# Fitting a nanobody to the core-binding domain of XerD

A tryptophan sits on a helix in the core-binding domain of *Chlorobaculum tepidum* XerD, a tyrosine recombinase. With an alanine beside it and an arginine and a glutamate about a turn away, it offers a binder a greasy patch edged with charge.

The target sequence: EPWRKTLETFLNYLTLERNFSGNTRASYLNDLGRYLAWLHECGVKPEEAAPGDIRKFIQELHEIGLEASSIARNISAIRSFHKFLL

The starting nanobody: EVQLVESGGGLVQPGGSLRLSCAASGFTLSQYQMSWVRQAPGKGLEWIGRIFGSIPPKYNPSLKSLVTISRDNSKNTLYLQMNSLRAEDTATYYCARGGFYFTGSRISELDYWGQGTTVTVSS

Computed backbone of the complex, before any changes:
Amino acid sequence: EPWRKTLETFLNYLTLERNFSGNTRASYLNDLGRYLAWLHECGVKPEEAAPGDIRKFIQELHEIGLEASSIARNISAIRSFHKFLL
Amino acid sequence: EVQLVESGGGLVQPGGSLRLSCAASGFTLSQYQMSWVRQAPGKGLEWIGRIFGSIPPKYNPSLKSLVTISRDNSKNTLYLQMNSLRAEDTATYYCARGGFYFTGSRISELDYWGQGTTVTVSS
Repeated sequence: EPWRKTLETFLNYLTLERNFSGNTRASYLNDLGRYLAWLHECGVKPEEAAPGDIRKFIQELHEIGLEASSIARNISAIRSFHKFLL
Repeated sequence: EVQLVESGGGLVQPGGSLRLSCAASGFTLSQYQMSWVRQAPGKGLEWIGRIFGSIPPKYNPSLKSLVTISRDNSKNTLYLQMNSLRAEDTATYYCARGGFYFTGSRISELDYWGQGTTVTVSS
């Protein structure tokens, strides 16, 4: 998967530069892994994801039954990841 | 505790059909990537396909005309429908849970496996 190395780089950045705990890193890996896998299956490159794509993903999270707190955590992880990509 | 239990295997005649089930406990199927994998006697593992959330299933191109993957969220159960079975489809069939880290056919990234159910296609 082309996004695997980018995700690993981001998570290493958070761990080393921002002193993220192992638990926080694992949560981000799960949340962002699902997001990036979903984008891949929809044919959307991460660097080309638009706000509409992210909104569709949030709808997907509701459909598969994630709780509101988990969805909020996903939104935070996605925003942080996209900020890192800039 | 994460558990996956396959069932529905058995003896079937060539040309026949069979539906395998995979009952999951300890997690919600719809929130994970789930795969079917098979292993013919004396052969390596062969990825059949996967289902991921509400996205349509994806299949091994060599098998996609023979199989359909579906899920019943109310029963937390994954299914593999197989049609037009041939002797070469004789195998042990496994369901397995994938992490969120990948979307391809990498069998090595499946973290929980069922015990398998054996399908024998023979006259």

All structures and binding effects here, however plausible, were computed and not measured. Numbering is sequential along each chain, with no antibody scheme.

In the starting model, the binder's CDR2 loop covered that tryptophan, Trp38, while CDR1 met target Ile64 and CDR3 reached toward the target's N-terminus. Each trial mutated the incumbent, the best design so far.

## Trial 1: Y101R/F102M

Binder Tyr101 lay against target Arg4, Leu7, Glu8 and Leu29, hydrogen-bonding to Glu8, while its neighbor Phe102 grazed Glu1 and Ala37. In this binder, Y101R/F102M sharply reduced predicted binding.

The variant could not be placed reliably on the target. Losing aromatic packing or putting a positive charge near Arg4 may have been responsible. The starting design stayed.

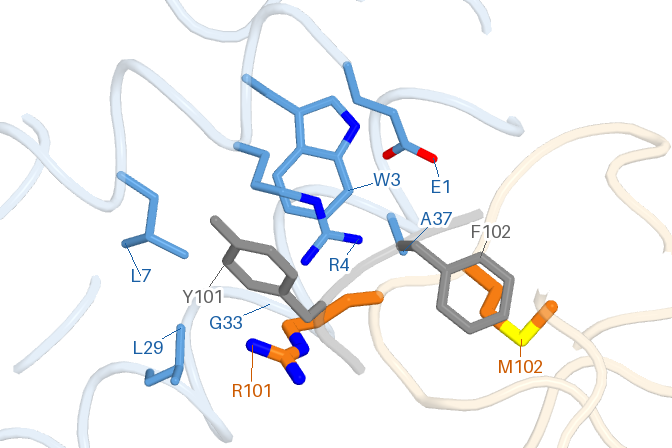
Y101R/F102M, with old side chains gray, new ones orange and target residues, including Arg4, Leu7 and Leu29, blue. Here and below, any dashes link polar atoms that lie close in one sampled model; the text counts only contacts that most of the models share.

## Trial 2: S30R/S54T

Binder Ser30 hydrogen-bonded to the backbone of target Ile64, and binder Ser54 to target Glu60. The S30R/S54T mutations boosted predicted affinity and were carried forward.

Both new residues kept those bonds and added packing, Arg30 against Ile64 and Thr54 against Glu60. Extra carbon around existing polar contacts probably helped, though neither mutation was tested alone.

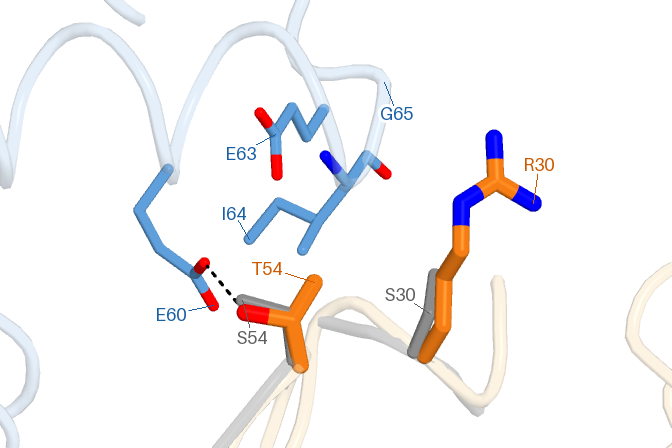
S30R/S54T beside target Glu60, Glu63, Ile64 and Gly65.

## Trial 3: I55F/F100Y

Binder Ile55 rested on target Trp38 and Glu41, and binder Phe100 on target Asn30. With I55F/F100Y, computed affinity increased relative to the incumbent, and both mutations were kept.

Phe55 extended its reach to target Cys42, while Tyr100 shifted to target Leu29. Binder Lys58 also regained a salt bridge to Glu41. Fuller coverage of the tryptophan patch is a plausible explanation, but either mutation could have contributed.

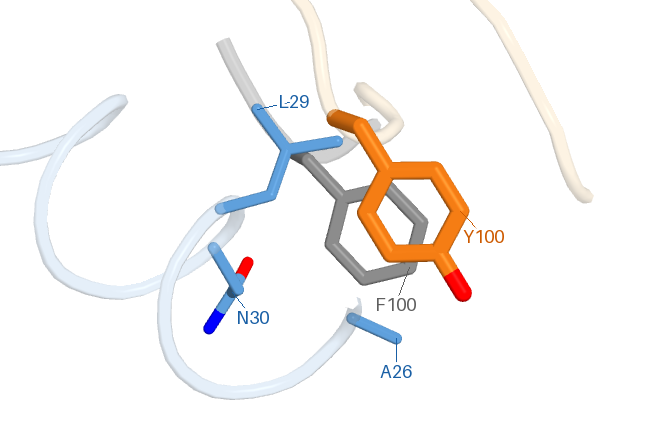
F100Y beside target Ala26, Leu29 and Asn30.

## Trial 4: F55M

The binder was altered by F55M, replacing the ring that spanned target Trp38, Glu41 and Cys42. Its modelled grip was thereby loosened, so Phe55 stayed.

Methionine still touched Trp38 and Glu41 but missed Cys42, as isoleucine had. This suggests that a broad, rigid ring suits the patch better than an aliphatic chain.

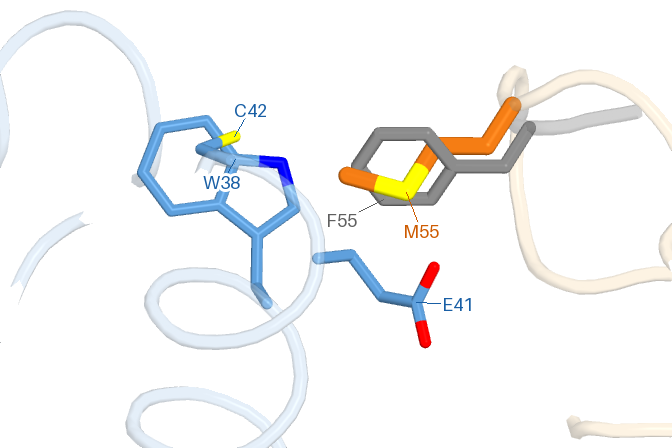
F55M beside target Trp38, Glu41 and Cys42.

## Trial 5: T54S/E109D

Binder Thr54 bonded to and leaned on target Glu60, while binder Glu109 formed a salt bridge with target Arg4. For the complex, T54S/E109D was predicted to be a slightly affinity-reducing change and was dropped.

Ser54 added a hydrogen bond to target Glu63 but lost the packing on Glu60. Asp109 kept the bridge yet sat near the negative charge of target Glu1. Either the missing methyl or that repulsion could account for the dip.

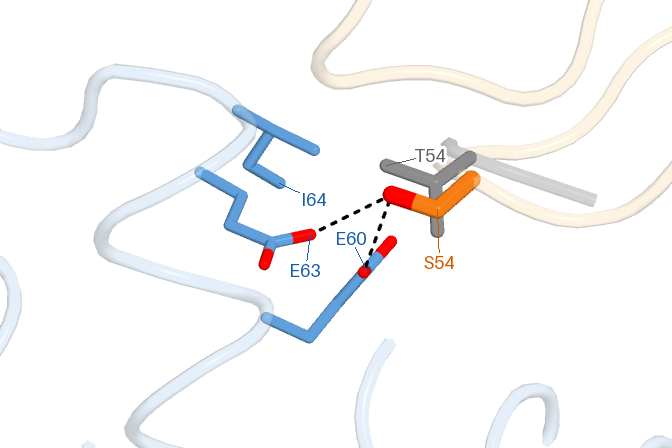
T54S beside target Glu60, Glu63 and Ile64.

## Trial 6: F52W/G98A/R106S

Binder Phe52 covered target Arg34, Ala37, Trp38 and Glu41. In CDR3, Gly98 had no stable contact, and Arg106 sat near the like-charged target Arg4. The F52W/G98A/R106S change seemed to do little to predicted binding, and the incumbent stood.

Trp52 covered the same patch except Arg34, and Ser106 made no lasting contact. Removing the apparent repulsion brought no net gain, although opposing effects may have cancelled.

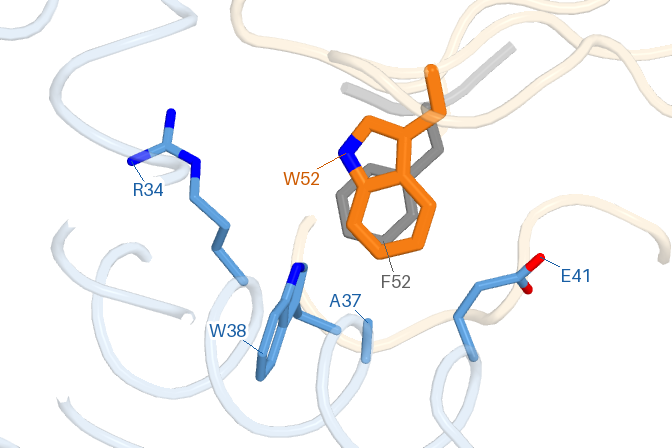
F52W beside target Arg34, Ala37, Trp38 and Glu41.

## Trial 7: R30V/F55K

Binder Arg30 lay against target Ile64, and binder Phe55 across target Trp38, Glu41 and Cys42. In this binder, R30V/F55K greatly reduced computed binding and was discarded.

Val30 still touched Ile64. Lys55 lost Cys42 and formed no salt bridge, despite lying against Glu41. A charge in place of the ring was probably costly, though the valine may share the blame.

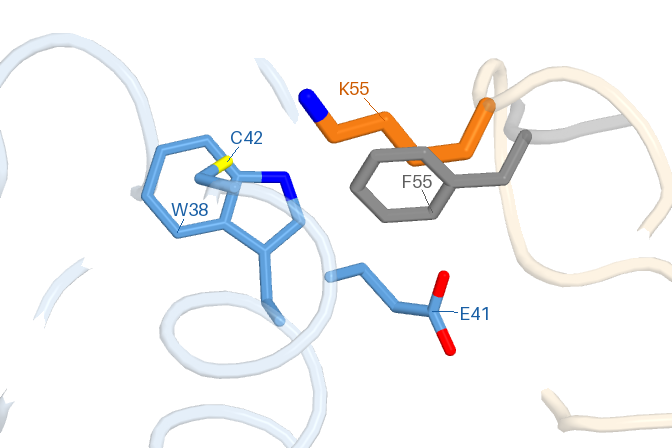
F55K beside target Trp38, Glu41 and Cys42.

## Trial 8: F52W/G99P/S105T

Binder Phe52, on target Arg34, Ala37, Trp38 and Glu41, was now mutated along with Gly99 and Ser105, CDR3 residues without persistent target contacts. The F52W/G99P/S105T mutations left predicted affinity about the same and were not kept.

Trp52 retained the phenylalanine's partners, while Pro99 and Thr105 found none. Binder Tyr101 traded target Arg4 and Glu8 for Asn30, perhaps an even exchange.

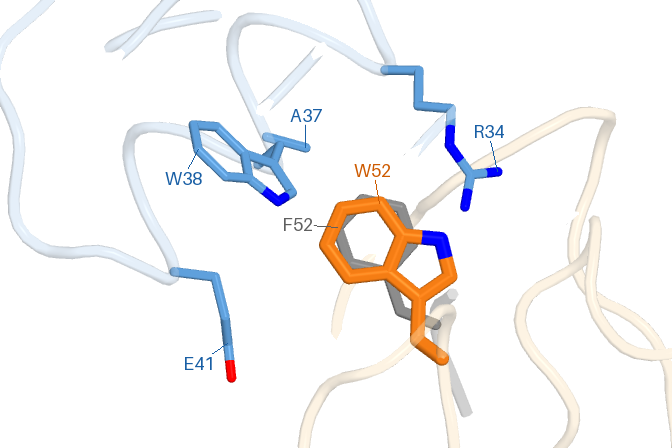
F52W with target Arg34, Ala37, Trp38 and Glu41.

## Trial 9: Q33A/F52W/S105T

Binder Gln33 only brushed target Ala37. The binder's Phe52 still covered the tryptophan patch, and its Ser105 had no regular partner. With Q33A/F52W/S105T, modelled affinity rose, making this the new incumbent.

Neither Ala33 nor Thr105 held a contact, and Trp52 gave up target Arg34. Binder Tyr100 instead packed against Arg34 and made a backbone hydrogen bond to it. Trimming Gln33 may have let the loops settle differently, but the previous trial also carried G99P, so the comparison does not isolate Q33A.

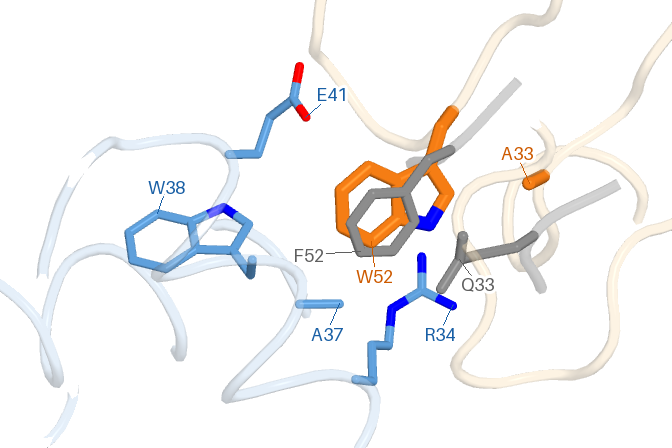
Q33A/F52W beside target Arg34, Ala37, Trp38 and Glu41.

## Trial 10: Y100D

The binder was altered by Y100D, removing a ring that lay against target Asn30 and Arg34. Its predicted grip was slightly loosened, and Tyr100 remained.

Asp100 touched and hydrogen-bonded to Asn30 but lost Arg34, forming no salt bridge despite the opposite charge. The new bond may have partly offset that loss.

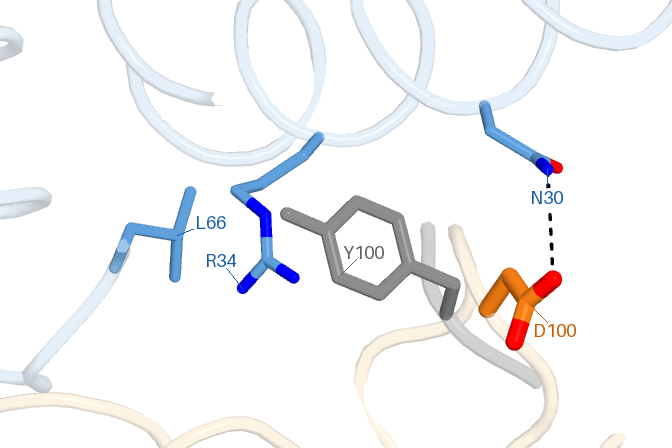
Y100D beside target Asn30, Arg34 and Leu66.

## Trial 11: Y100F

This mutation removed only the hydroxyl from binder Tyr100, the partner of target Asn30 and Arg34. For the modelled complex, Y100F was roughly affinity-neutral and was not adopted.

Phe100 kept Asn30 and lost Arg34, which binder Trp52 picked up. The hydroxyl therefore appeared dispensable.

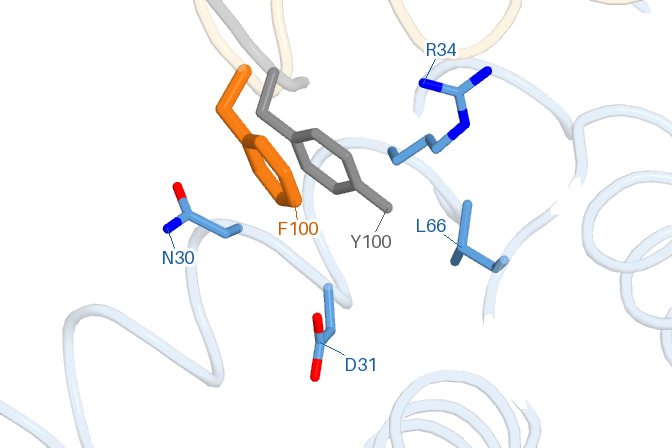
Y100F beside target Asn30, Asp31, Arg34 and Leu66.

## Trial 12: T54S/F55G/Y101F

Binder Thr54 met target Glu60 and Glu63, and binder Phe55 covered target Trp38, Glu41 and Cys42. In CDR3, Tyr101 lay along target Leu29, Asn30, Gly33 and Arg34. The T54S/F55G/Y101F change seemed to hurt predicted binding badly, and the incumbent stayed.

Gly55 lost its patch entirely, Ser54 kept only hydrogen bonds to Glu60, and Phe101 held just Leu29 and Gly33. Binder Gln31 also lost its bonds to the backbone of target Ile64 and Gly65. Given F55M, the missing ring is the leading suspect, though all three mutations may have mattered.

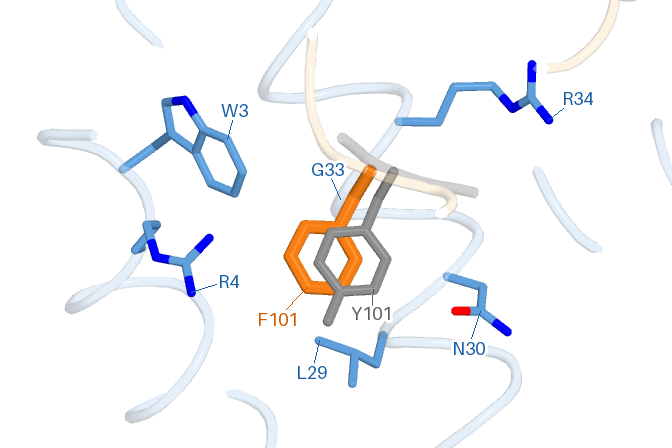
Y101F with target residues including Leu29, Asn30, Gly33 and Arg34.

## Trial 13: R50N

Binder Arg50 formed a salt bridge with target Glu41. In this binder, R50N did not appreciably alter computed binding, and the arginine was retained.

Asn50 made no lasting contact. The bridge may have been redundant, since binder Lys58 also paired with Glu41.

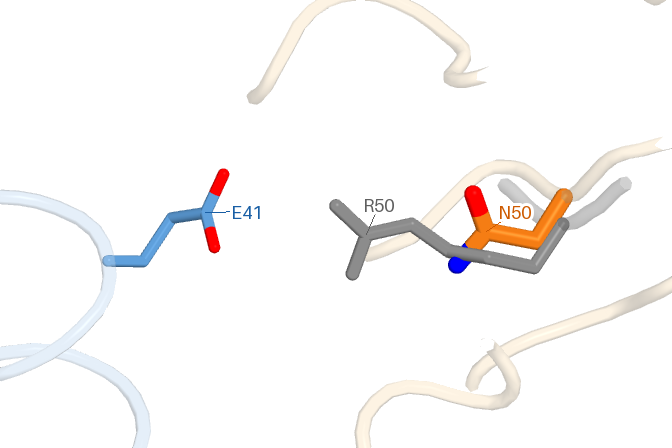
R50N beside target Glu41.

## Trial 14: Y100Q/R106K

Binder Tyr100 engaged target Asn30 and Arg34, while binder Arg106 skimmed target Glu1. The Y100Q/R106K mutations largely spared predicted affinity, without displacing the incumbent.

Gln100 kept only Asn30, Lys106 had no stable partner, and binder Tyr101 exchanged target Arg34 for Arg4. Position 100 apparently did not need a ring, perhaps because the loop could compensate.

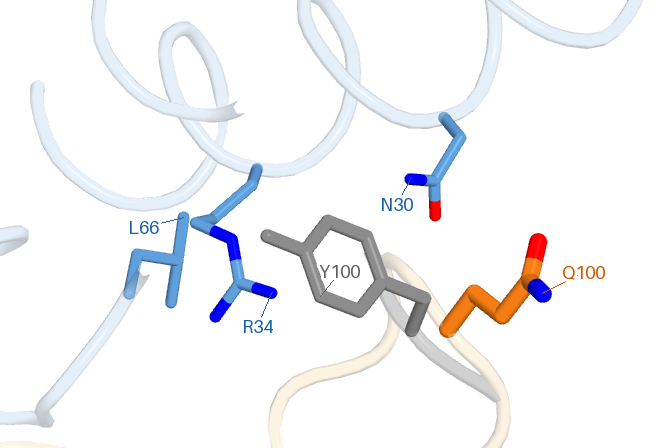
Y100Q beside target Asn30, Arg34 and Leu66.

## Trial 15: G98A

Binder Gly98, at the base of CDR3, had no sustained contact with the target. With G98A alone, predicted affinity increased relative to the incumbent, and the mutation was kept.

Ala98 made no such contact either, so contacts do not explain the gain. Alanine may have steadied the loop by restricting its backbone. In trial 6, companion mutations or the different background could have hidden that benefit.

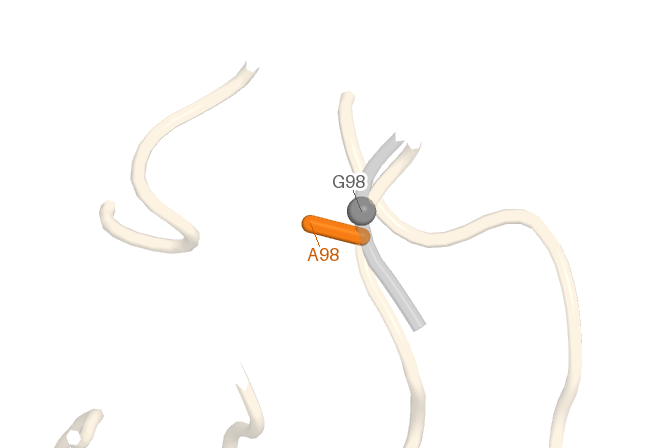
G98A, with no target residue close enough to be drawn.

## The best design: S30R/Q33A/F52W/S54T/I55F/G98A/F100Y/S105T

The design from trial 15 was the best overall, with a confidently modelled interface and far better predicted binding than the start.

Its sequence: EVQLVESGGGLVQPGGSLRLSCAASGFTLRQYAMSWVRQAPGKGLEWIGRIWGTFPPKYNPSLKSLVTISRDNSKNTLYLQMNSLRAEDTATYYCARAGYYFTGTRISELDYWGQGTTVTVSS

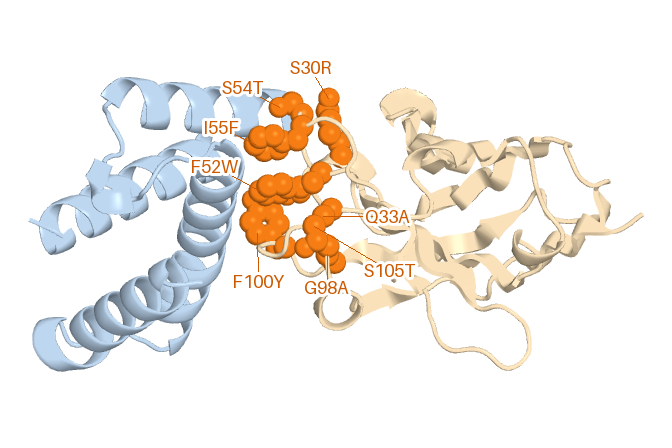
The final complex, with the target pale blue, the binder pale orange and side chains that differ from the start as orange spheres.

## What this target wants

The predictions most clearly favor phenylalanine at binder position 55, covering target Trp38, Glu41 and Cys42, with another aromatic residue beside it at 52. Binder Tyr101 carries the contact along target Leu29 to Arg34 and seems worth keeping, although it was never mutated alone.

Around target Glu60 to Leu66, they favor side chains that both pack and hydrogen-bond, as the binder's Arg30, Gln31 and Thr54 did. Away from direct contact, they favor alanine at binder position 98 and possibly 33. Position 100 accepted tyrosine, phenylalanine or glutamine, and the salt bridge from position 50 appeared optional.

The predictions argue mildly against aspartate at binder position 100 and against the T54S/E109D pair, and strongly against Y101R/F102M. Most consistently, they argue against giving up the ring at 55: every variant that did so lost predicted affinity.